# Designing a binder for a bacterial hemerythrin-like protein

The target is a hemerythrin-like protein from Bacteria.

Target sequence: MTDQACPVEWTPDLSVGIEAIDDDHKTFFVVVDLMQSAIRENPQNLEAILRSSITILQEYVNGHFLREERAMEAAGYAKLEEHRALHEEFKAKAQQIIETFNKITDHDEQNKVAQKLAEVVHSWICDHIAKVDMAYKDSLKAEHVDSRPLAFLSQEADEGGDDNDFDLLSMIPEDGPH
Starting binder, the first reference: SLMLKIARLLVKYLKPNLKYAKKQGIDSEYYKQLEKLTEQLIEVLEQEDEDEEDEKEKESEAAEIHLQLSDIMERRR

A model of the two together, with the target as the first chain:
Amino acid sequence: MTDQACPVEWTPDLSVGIEAIDDDHKTFFVVVDLMQSAIRENPQNLEAILRSSITILQEYVNGHFLREERAMEAAGYAKLEEHRALHEEFKAKAQQIIETFNKITDHDEQNKVAQKLAEVVHSWICDHIAKVDMAYKDSLKAEHVDSRPLAFLSQEADEGGDDNDFDLLSMIPEDGPH
Amino acid sequence: SLMLKIARLLVKYLKPNLKYAKKQGIDSEYYKQLEKLTEQLIEVLEQEDEDEEDEKEKESEAAEIHLQLSDIMERRR
Repeated sequence: MTDQACPVEWTPDLSVGIEAIDDDHKTFFVVVDLMQSAIRENPQNLEAILRSSITILQEYVNGHFLREERAMEAAGYAKLEEHRALHEEFKAKAQQIIETFNKITDHDEQNKVAQKLAEVVHSWICDHIAKVDMAYKDSLKAEHVDSRPLAFLSQEADEGGDDNDFDLLSMIPEDGPH
Repeated sequence: SLMLKIARLLVKYLKPNLKYAKKQGIDSEYYKQLEKLTEQLIEVLEQEDEDEEDEKEKESEAAEIHLQLSDIMERRR
């Protein structure tokens, strides 16, 4: 229907047939729309809005990718590792842009970097859902899906969930010399 | 207001997790801080606005609490 254009909001054509995953996808569009609106309106509290949006985006992405990857693993989906690699690639790119945003003190440059982030996320989500997620539509069923709250899943992803064998706490210095 | 819309989205994200954690008997320092700040944010969001100055102050309080929530979520335990 609109496969050449990235829609502004989630549409039924993007459904993968699983309510928990469709709900995650809908929220991504809401967050991106809020970011784009803030950049366009340029309010006095723009920086606070952008930082808040980035926090939510990171939380949702981490929890959502874990939900999808667990569902694909439970279903025995043949392209799980290929799909997981796409998720890791996106997280790395988004993190690089976020780190650039955090280093910039000039507000005009912060706005430009935030616009780039919003565009990258929006384009990626649309393409990923329409092409990559849609490929698992006939393979995944509701019983494969971990439907626990996203914030709980996001916390597990930070702590090295099933797909990360590294203990994230072991990567943080516990005692410094001073 | 966009700041208030984003703050409400954060509450929508966190409340189910806090409820789930209580049902599971999870009572860590992280969850205690998360619950305290989320309740504070809810109180701010539920305040009645009488004029534009009240809304701007509400936005400032919401942003401050949101930043504190962001800090604890970004940090591991």

Nothing here has been tested at the bench: the structures, and every effect on binding, are a model's predictions.

## 1. Binder positions 13, 16, 20 and 73

Are Y13→V, P16→D, Y20→I and M73→K, made together, a neutral change as far as binding goes?

Result: No, they are predicted to be strongly detrimental, and the reference stays. In the reference, Y13 on the binder's first helix hydrogen-bonds to target E59 and lies against Y60, L150 and A151. Further along, P16 touches P149, and Y20 covers R148, P149 and F152. M73, on the third helix, rests on E59. With all four replaced, the model can no longer place the binder reliably, so no new contacts can be read. One likely factor is the loss of two aromatic rings from a largely nonpolar patch, but the four effects can't be separated.

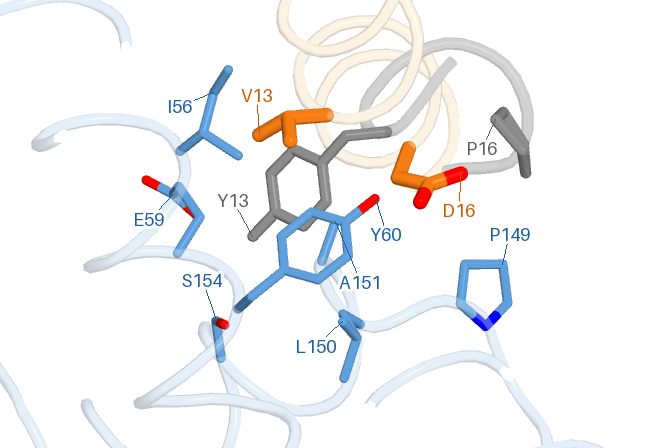
Close-up of Y13→V and P16→D: old side chains gray, new ones orange, and target residues, including E59, P149 and L150, blue. Only one of the repeated predictions is pictured each time, with dashes for its possible hydrogen bonds; the text counts only contacts that most of the models share.

## 2. Binder positions 6 and 31

In terms of binding, is the variant with I6→V and Y31→W an improvement or a regression over the reference?

Result: A predicted improvement, so both substitutions are carried forward. On the first helix, V6 keeps target L34, I49 and S52 but gives up S53 and I56. On the second helix, Y31 had bonded to and touched Q155; W31 turns to A151 and F152 instead. Tryptophan's broad aromatic surface probably suits these nonpolar neighbors, though the trial doesn't show which substitution matters more.

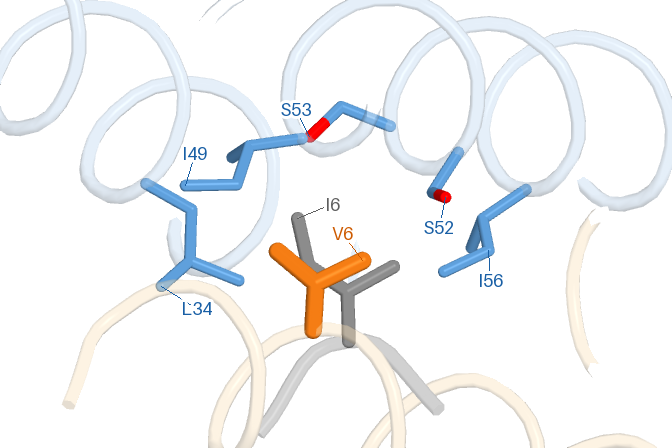
Close-up of I6→V with target L34, I49, S52, S53 and I56.

## 3. Binder positions 13 and 17

Would Y13→I and N17→K likely compromise the hold of the binder on the target?

Result: Yes, severely, by the model's prediction; the reference stays. I13 still touches target E59 and Y60 and reaches I56, but the hydrogen bond to E59 and the contact with L150 are gone. N17 had held the backbone of A151 and touched P149; K17 forms salt bridges with E59 and D158 and a hydrogen bond to Q155. The binder also shifts. Isoleucine has no hydroxyl with which to replace tyrosine's polar contact, and the new charge pairs apparently don't make up for what is lost.

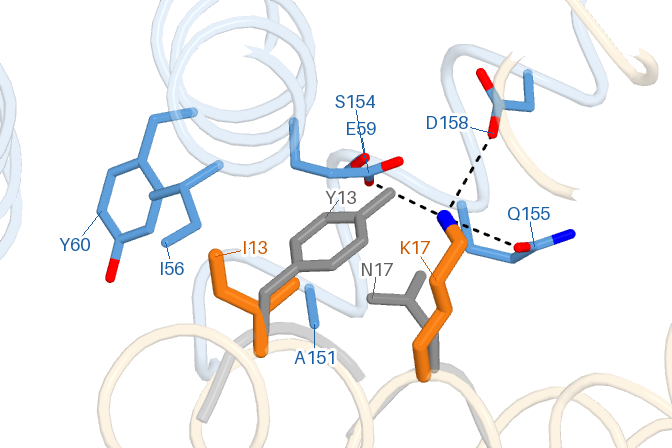
Close-up of Y13→I and N17→K, the old binder laid onto the new pose, with target E59, A151, Q155 and D158 among the residues drawn.

## 4. Binder positions 21 and 77

Is the pair A21→I and R77→Y neutral as far as binding goes?

Result: No, it is predicted to be detrimental, and the reference stays. I21 still lies against target F152, as A21 did. R77, near the binder's C-terminal end, had paired with the negative charge of target E59 and covered Q58; Y77 has no lasting contact. P16 also loses P149 as the pose moves. The missing charge pair is a plausible cause, since tyrosine can't supply arginine's positive charge, but A21→I may contribute.

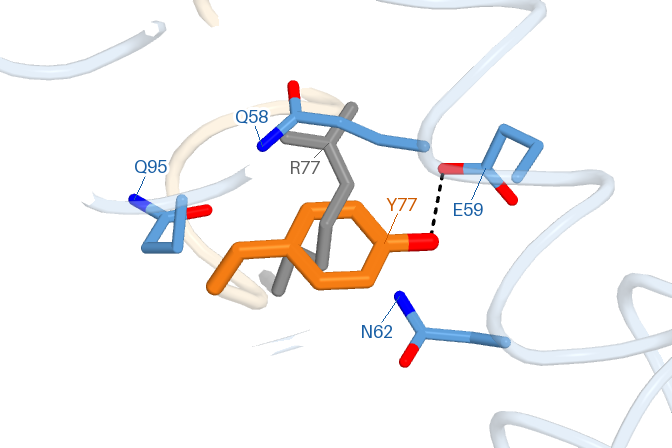
Close-up of R77→Y, the old binder laid onto the new pose, with target Q58, E59, N62 and Q95.

## 5. Binder positions 3 and 70

In terms of binding, do M3→I and S70→V together make an improvement or a regression?

Result: An improvement, the model predicts, and both join the reference. I3 touches the same target residues as M3 did, N45 and I49. On the third helix, S70 had hydrogen-bonded to T55; V70 instead rests on R51 and S52, while its neighbor D71 gains a salt bridge with R51. Swapping a small polar side chain for a nonpolar one may bury more surface here, but the gain belongs to the pair.

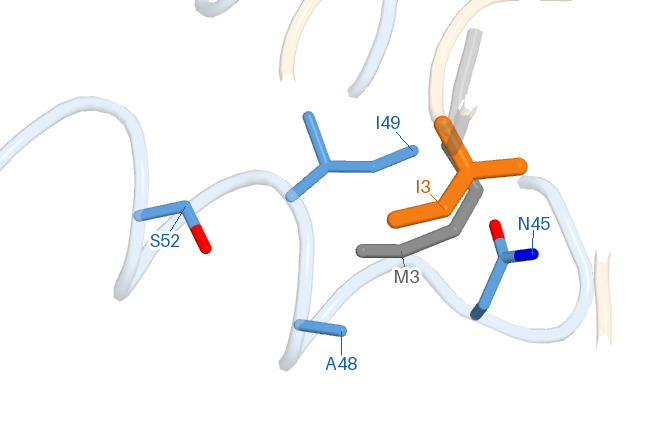
Close-up of M3→I with target N45, A48, I49 and S52.

## 6. Binder positions 6, 74, 75 and 76

Would V6→A, E74→Q, R75→K and R76→H likely weaken the binder's hold?

Result: Yes, the hold is predicted to weaken, and the reference stays. A6 keeps only target I49, losing L34 and S52. Q74 trades a salt bridge with R51 for a hydrogen bond to T55. H76 loses R76's contact with L169, and position 75 touches nothing steadily in either version. Alanine is probably too small to fill the space valine occupied, though three other substitutions changed alongside it.

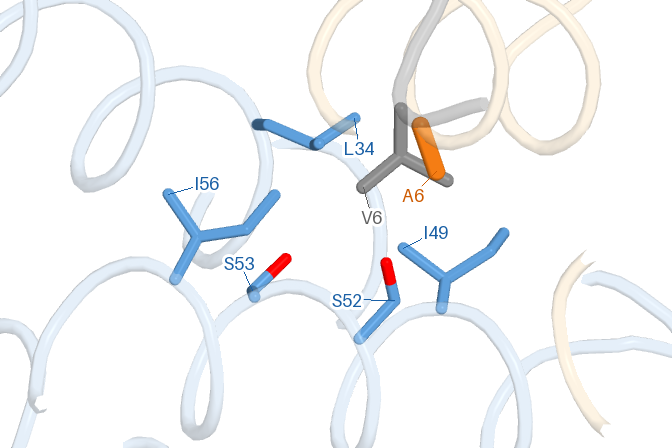
Close-up of V6→A with target L34, I49, S52, S53 and I56.

## 7. Binder positions 5, 9, 29 and 75

Are K5→Y, L9→P, E29→Q and R75→L neutral for binding?

Result: No, they are predicted to be strongly detrimental; the reference stays. K5 had lain along target L34, whereas Y5 only grazes D33 and S37. L9 had touched V30, V31 and I56, and P9 meets L34 instead. Q29 and L75 make only glancing contacts, with E174 and L168. The pose shifts, and I3, V6 and P16 each lose a contact. Proline tends to disrupt a helix, which may explain much of the damage.

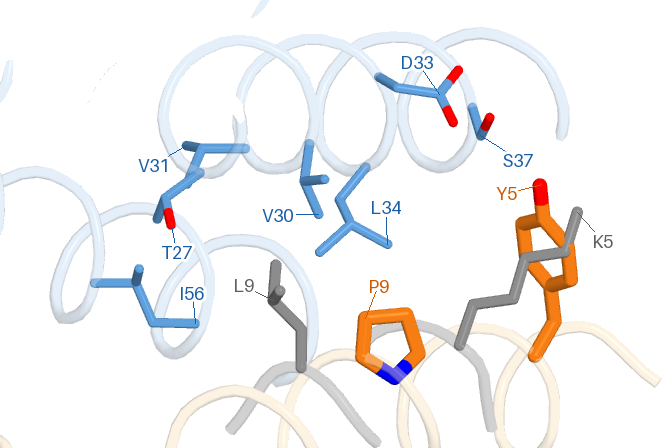
Close-up of K5→Y and L9→P, with target V30, L34, S37 and I56 among the residues drawn.

## 8. Binder positions 71 and 75

In terms of binding, is the variant with D71→L and R75→Q better or worse than the reference?

Result: Neither; it is predicted to perform on par, and the reference stays. D71 gives up its salt bridge with target R51, and L71 finds no steady partner. Position 75 has none before or after. Binder E74 still pairs with R51, which may be why losing one of two acidic partners costs so little.

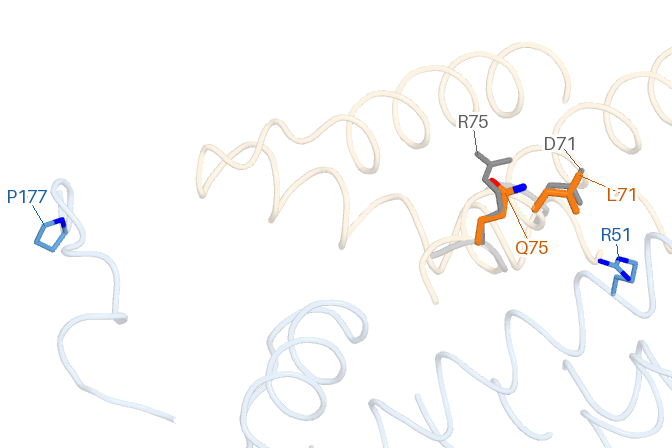
Close-up of D71→L and R75→Q with target R51 and P177.

## 9. Binder positions 2 and 75

Would L2→I and R75→W likely compromise the binder's hold?

Result: Yes, predicted binding is worse, and the reference stays. I2 keeps target S37, A38 and E41 and adds I49. V6, however, loses both I49 and S52, while W75 touches nothing steadily, like R75 before it. The branched side chain at position 2 may be claiming space that V6 had used.

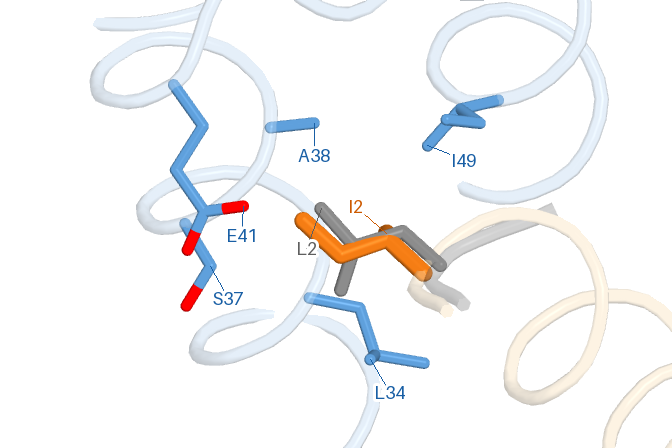
Close-up of L2→I with target L34, S37, A38, E41 and I49.

## 10. Binder positions 2, 15, 66 and 74

Are L2→H, K15→M, H66→S and E74→Q a neutral change when made together?

Result: No, they are predicted to be beneficial, and all four enter the reference. H2 keeps target S37, A38 and E41, adds P43 and I49, and hydrogen-bonds to S37. Q74 exchanges its salt bridge with R51 for hydrogen bonds to T55 and Q58. S66 loses H66's hydrogen bond to S52, and position 15 makes no steady contact either way. Histidine can combine ring contact with hydrogen bonding, which seems to suit this mixed patch, but the credit is shared.

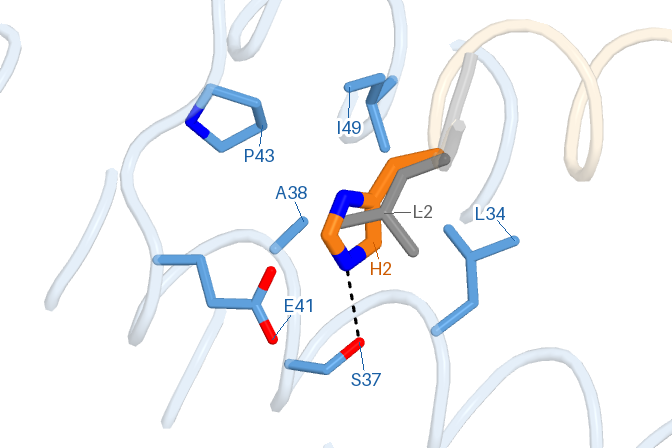
Close-up of L2→H with target L34, S37, A38, E41, P43 and I49.

## 11. Binder positions 66 and 76

In terms of binding, do S66→Q and R76→D improve on the reference or fall behind it?

Result: Neither, by prediction; the reference stays. Q66 forms a hydrogen bond to target S52, which S66 only grazed, while position 76 stays out of contact. As the pose shifts, V6 loses I49 and S53. Those losses may offset the new bond.

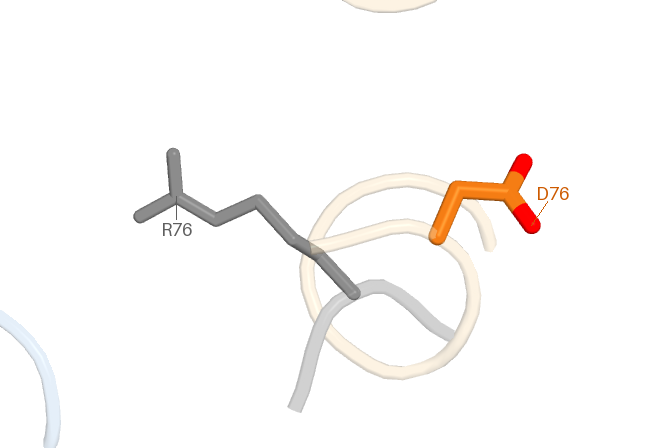
Close-up of R76→D, the old binder laid onto the new pose; no target residue is close enough to be drawn.

## 12. Binder positions 9, 21, 24 and 76

Would L9→E, A21→S, Q24→K and R76→M likely loosen the binder?

Result: Unlikely; the predicted hold stays about the same, and so does the reference. E9 still touches target V30, and S21 still touches F152. Positions 24 and 76 have no steady contact before or after. A charged side chain beside a valine would normally look unfavorable, and the contacts don't explain why it is tolerated.

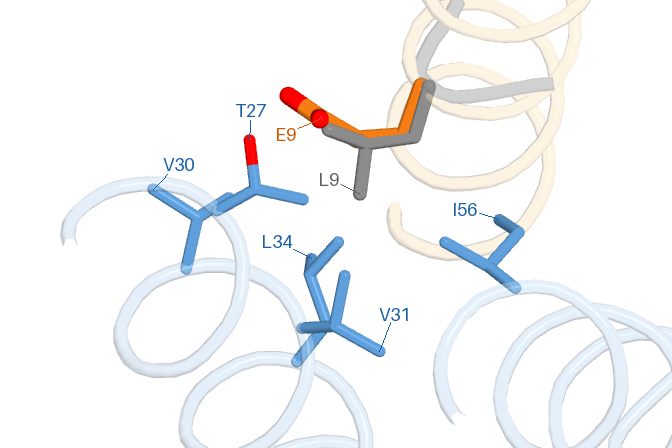
Close-up of L9→E with target T27, V30, V31, L34 and I56.

## 13. Binder positions 20 and 67

Is the pair Y20→S and L67→V neutral as far as binding goes?

Result: No, it is predicted to be detrimental, and the reference stays. S20 keeps target F152 but loses R148 and P149. V67 keeps A48 but loses R51. Nearby, N17 lets go of P149, and A21 and I26 let go of F152. D71 regains its salt bridge with R51, without rescuing the design. Serine is probably too small and polar to replace tyrosine's aromatic cover, though L67→V may add to the loss.

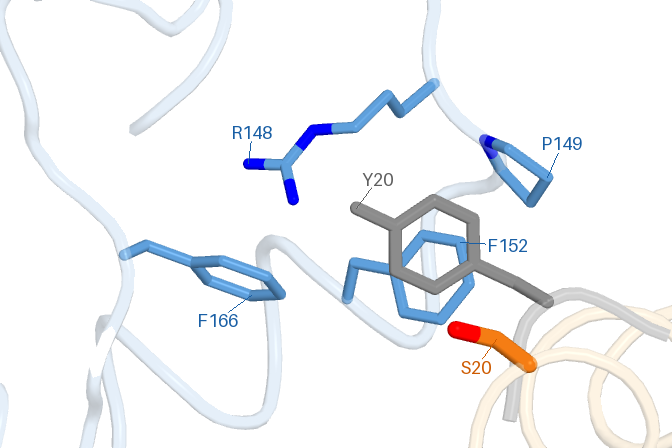
Close-up of Y20→S with target R148, P149, F152 and F166.

## 14. Binder positions 59 and 74

In terms of binding, is the variant with binder E59→G and Q74→E an improvement or a regression?

Result: Neither; predicted binding is on par, and the reference stays. Binder residue 59 only grazes target N45, with or without its side chain. E74 gives up hydrogen bonds to T55 and Q58 and restores the salt bridge with R51. The two sets of polar contacts may be worth roughly the same.

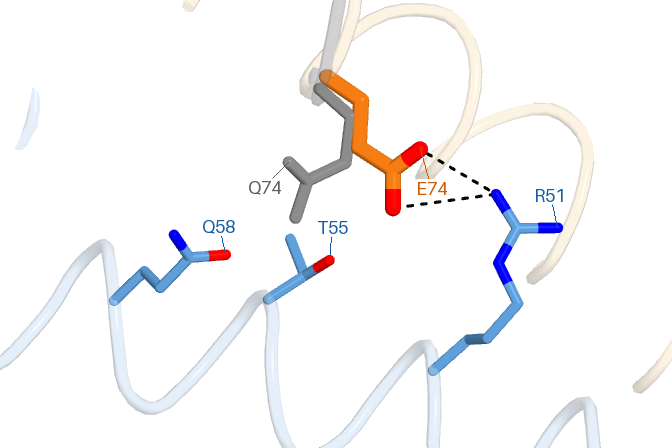
Close-up of Q74→E with target R51, T55 and Q58.

## 15. Binder positions 6 and 70

Would V6→I and V70→L likely compromise the hold on the target?

Result: Yes, the prediction is for weaker binding, and the reference stays. Both larger side chains gain contact: I6 adds target I56, and L70 adds R51. But the pose shifts, Q74 loses its bond to Q58, and R77 loses both Q58 and its salt bridge with target E59. The extra bulk may be displacing these polar partners.

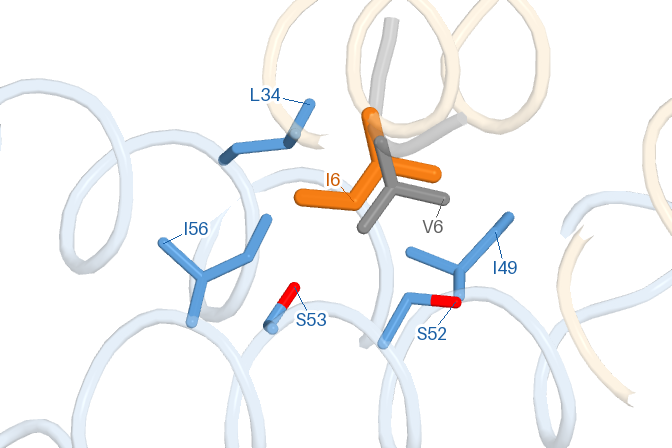
Close-up of V6→I with target L34, I49, S52, S53 and I56.

## 16. Binder positions 9 and 76

Are L9→V and R76→N neutral for binding?

Result: Yes, they are predicted to be neutral, and the reference stays. V9 touches target I56 where L9 touched V30, and V6 loses S53. Position 76 remains without a steady contact. One nonpolar contact may simply stand in for another.

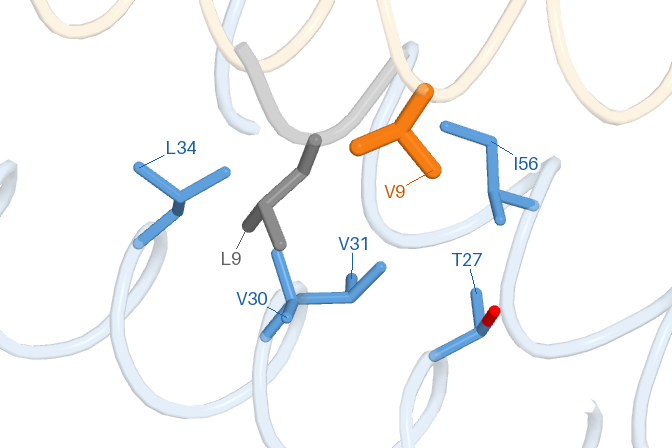
Close-up of L9→V with target T27, V30, V31, L34 and I56.

## 17. Binder positions 2, 28, 70 and 73

In terms of binding, do H2→N, S28→N, V70→I and M73→A amount to a gain or a loss?

Result: A predicted loss, so the reference stays. N2 hydrogen-bonds to target E41 and touches A38, but no longer reaches S37, P43 or I49. I70 adds R51, while A73 drops M73's contacts with T55 and E59. Position 28 is out of contact throughout. Smaller side chains at 2 and 73 probably leave surface uncovered, but the shares are unknown.

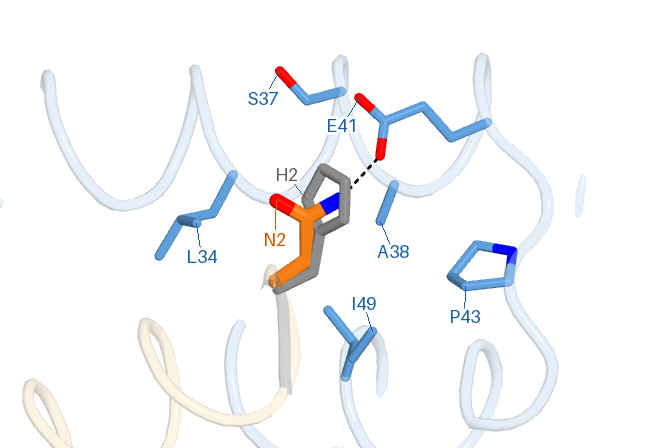
Close-up of H2→N with target L34, S37, A38, E41, P43 and I49.

## 18. Binder positions 3 and 26

Would I3→M and I26→V likely weaken the binder's hold?

Result: Unlikely; the predicted hold stays about the same, and the reference is kept. M3 touches target N45 and I49, just as I3 does. V26 only grazes F152, which I26 had covered more fully. Both substitutions preserve nonpolar character, which may be enough here.

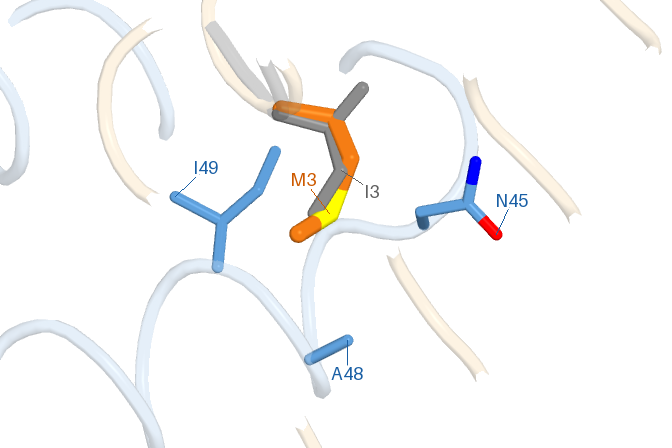
Close-up of I3→M with target N45, A48 and I49.

## The best design

The reference set in trial 10 remains the best, and is predicted to bind far better than the start. It carries L2→H, M3→I, I6→V, K15→M, Y31→W, H66→S, S70→V and E74→Q.

Final binder sequence: SHILKVARLLVKYLMPNLKYAKKQGIDSEYWKQLEKLTEQLIEVLEQEDEDEEDEKEKESEAAEISLQLVDIMQRRR

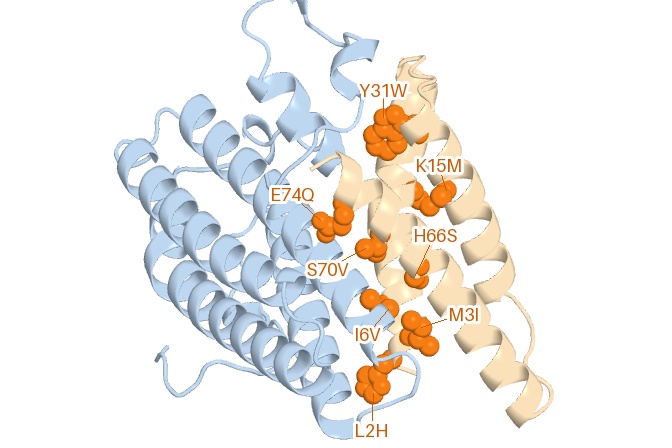
The whole final complex, target pale blue and binder pale orange, with side chains that differ from the start as orange spheres.

## What this target wants from a binder

The predictions favor a first helix that presents a mostly nonpolar face with a few polar contacts. At its start, H2 looks best near target S37, E41 and I49; leucine, isoleucine and asparagine all appear in weaker designs. Position 6 favors valine, since alanine and isoleucine both come with losses. Positions 3 and 9 are more forgiving, although proline at 9 belongs to a badly weakened design.

Around target E59 and the stretch from R148 to F152, the safest course is to keep Y13, N17 and Y20, with W31 adding aromatic cover. Replacements at 13, 17 and 20 appear only in weaker designs, always alongside other changes.

On the third helix, V70 and M73 supply nonpolar contact, and larger side chains at 70 bring no predicted benefit. R77 is worth keeping opposite the negative charge of target E59. Position 74 accepts glutamine or glutamate, and losing D71's salt bridge seems affordable.

Above all, the predictions caution against judging a substitution by its own new contacts: several designs gain one and still weaken as neighboring contacts fall away.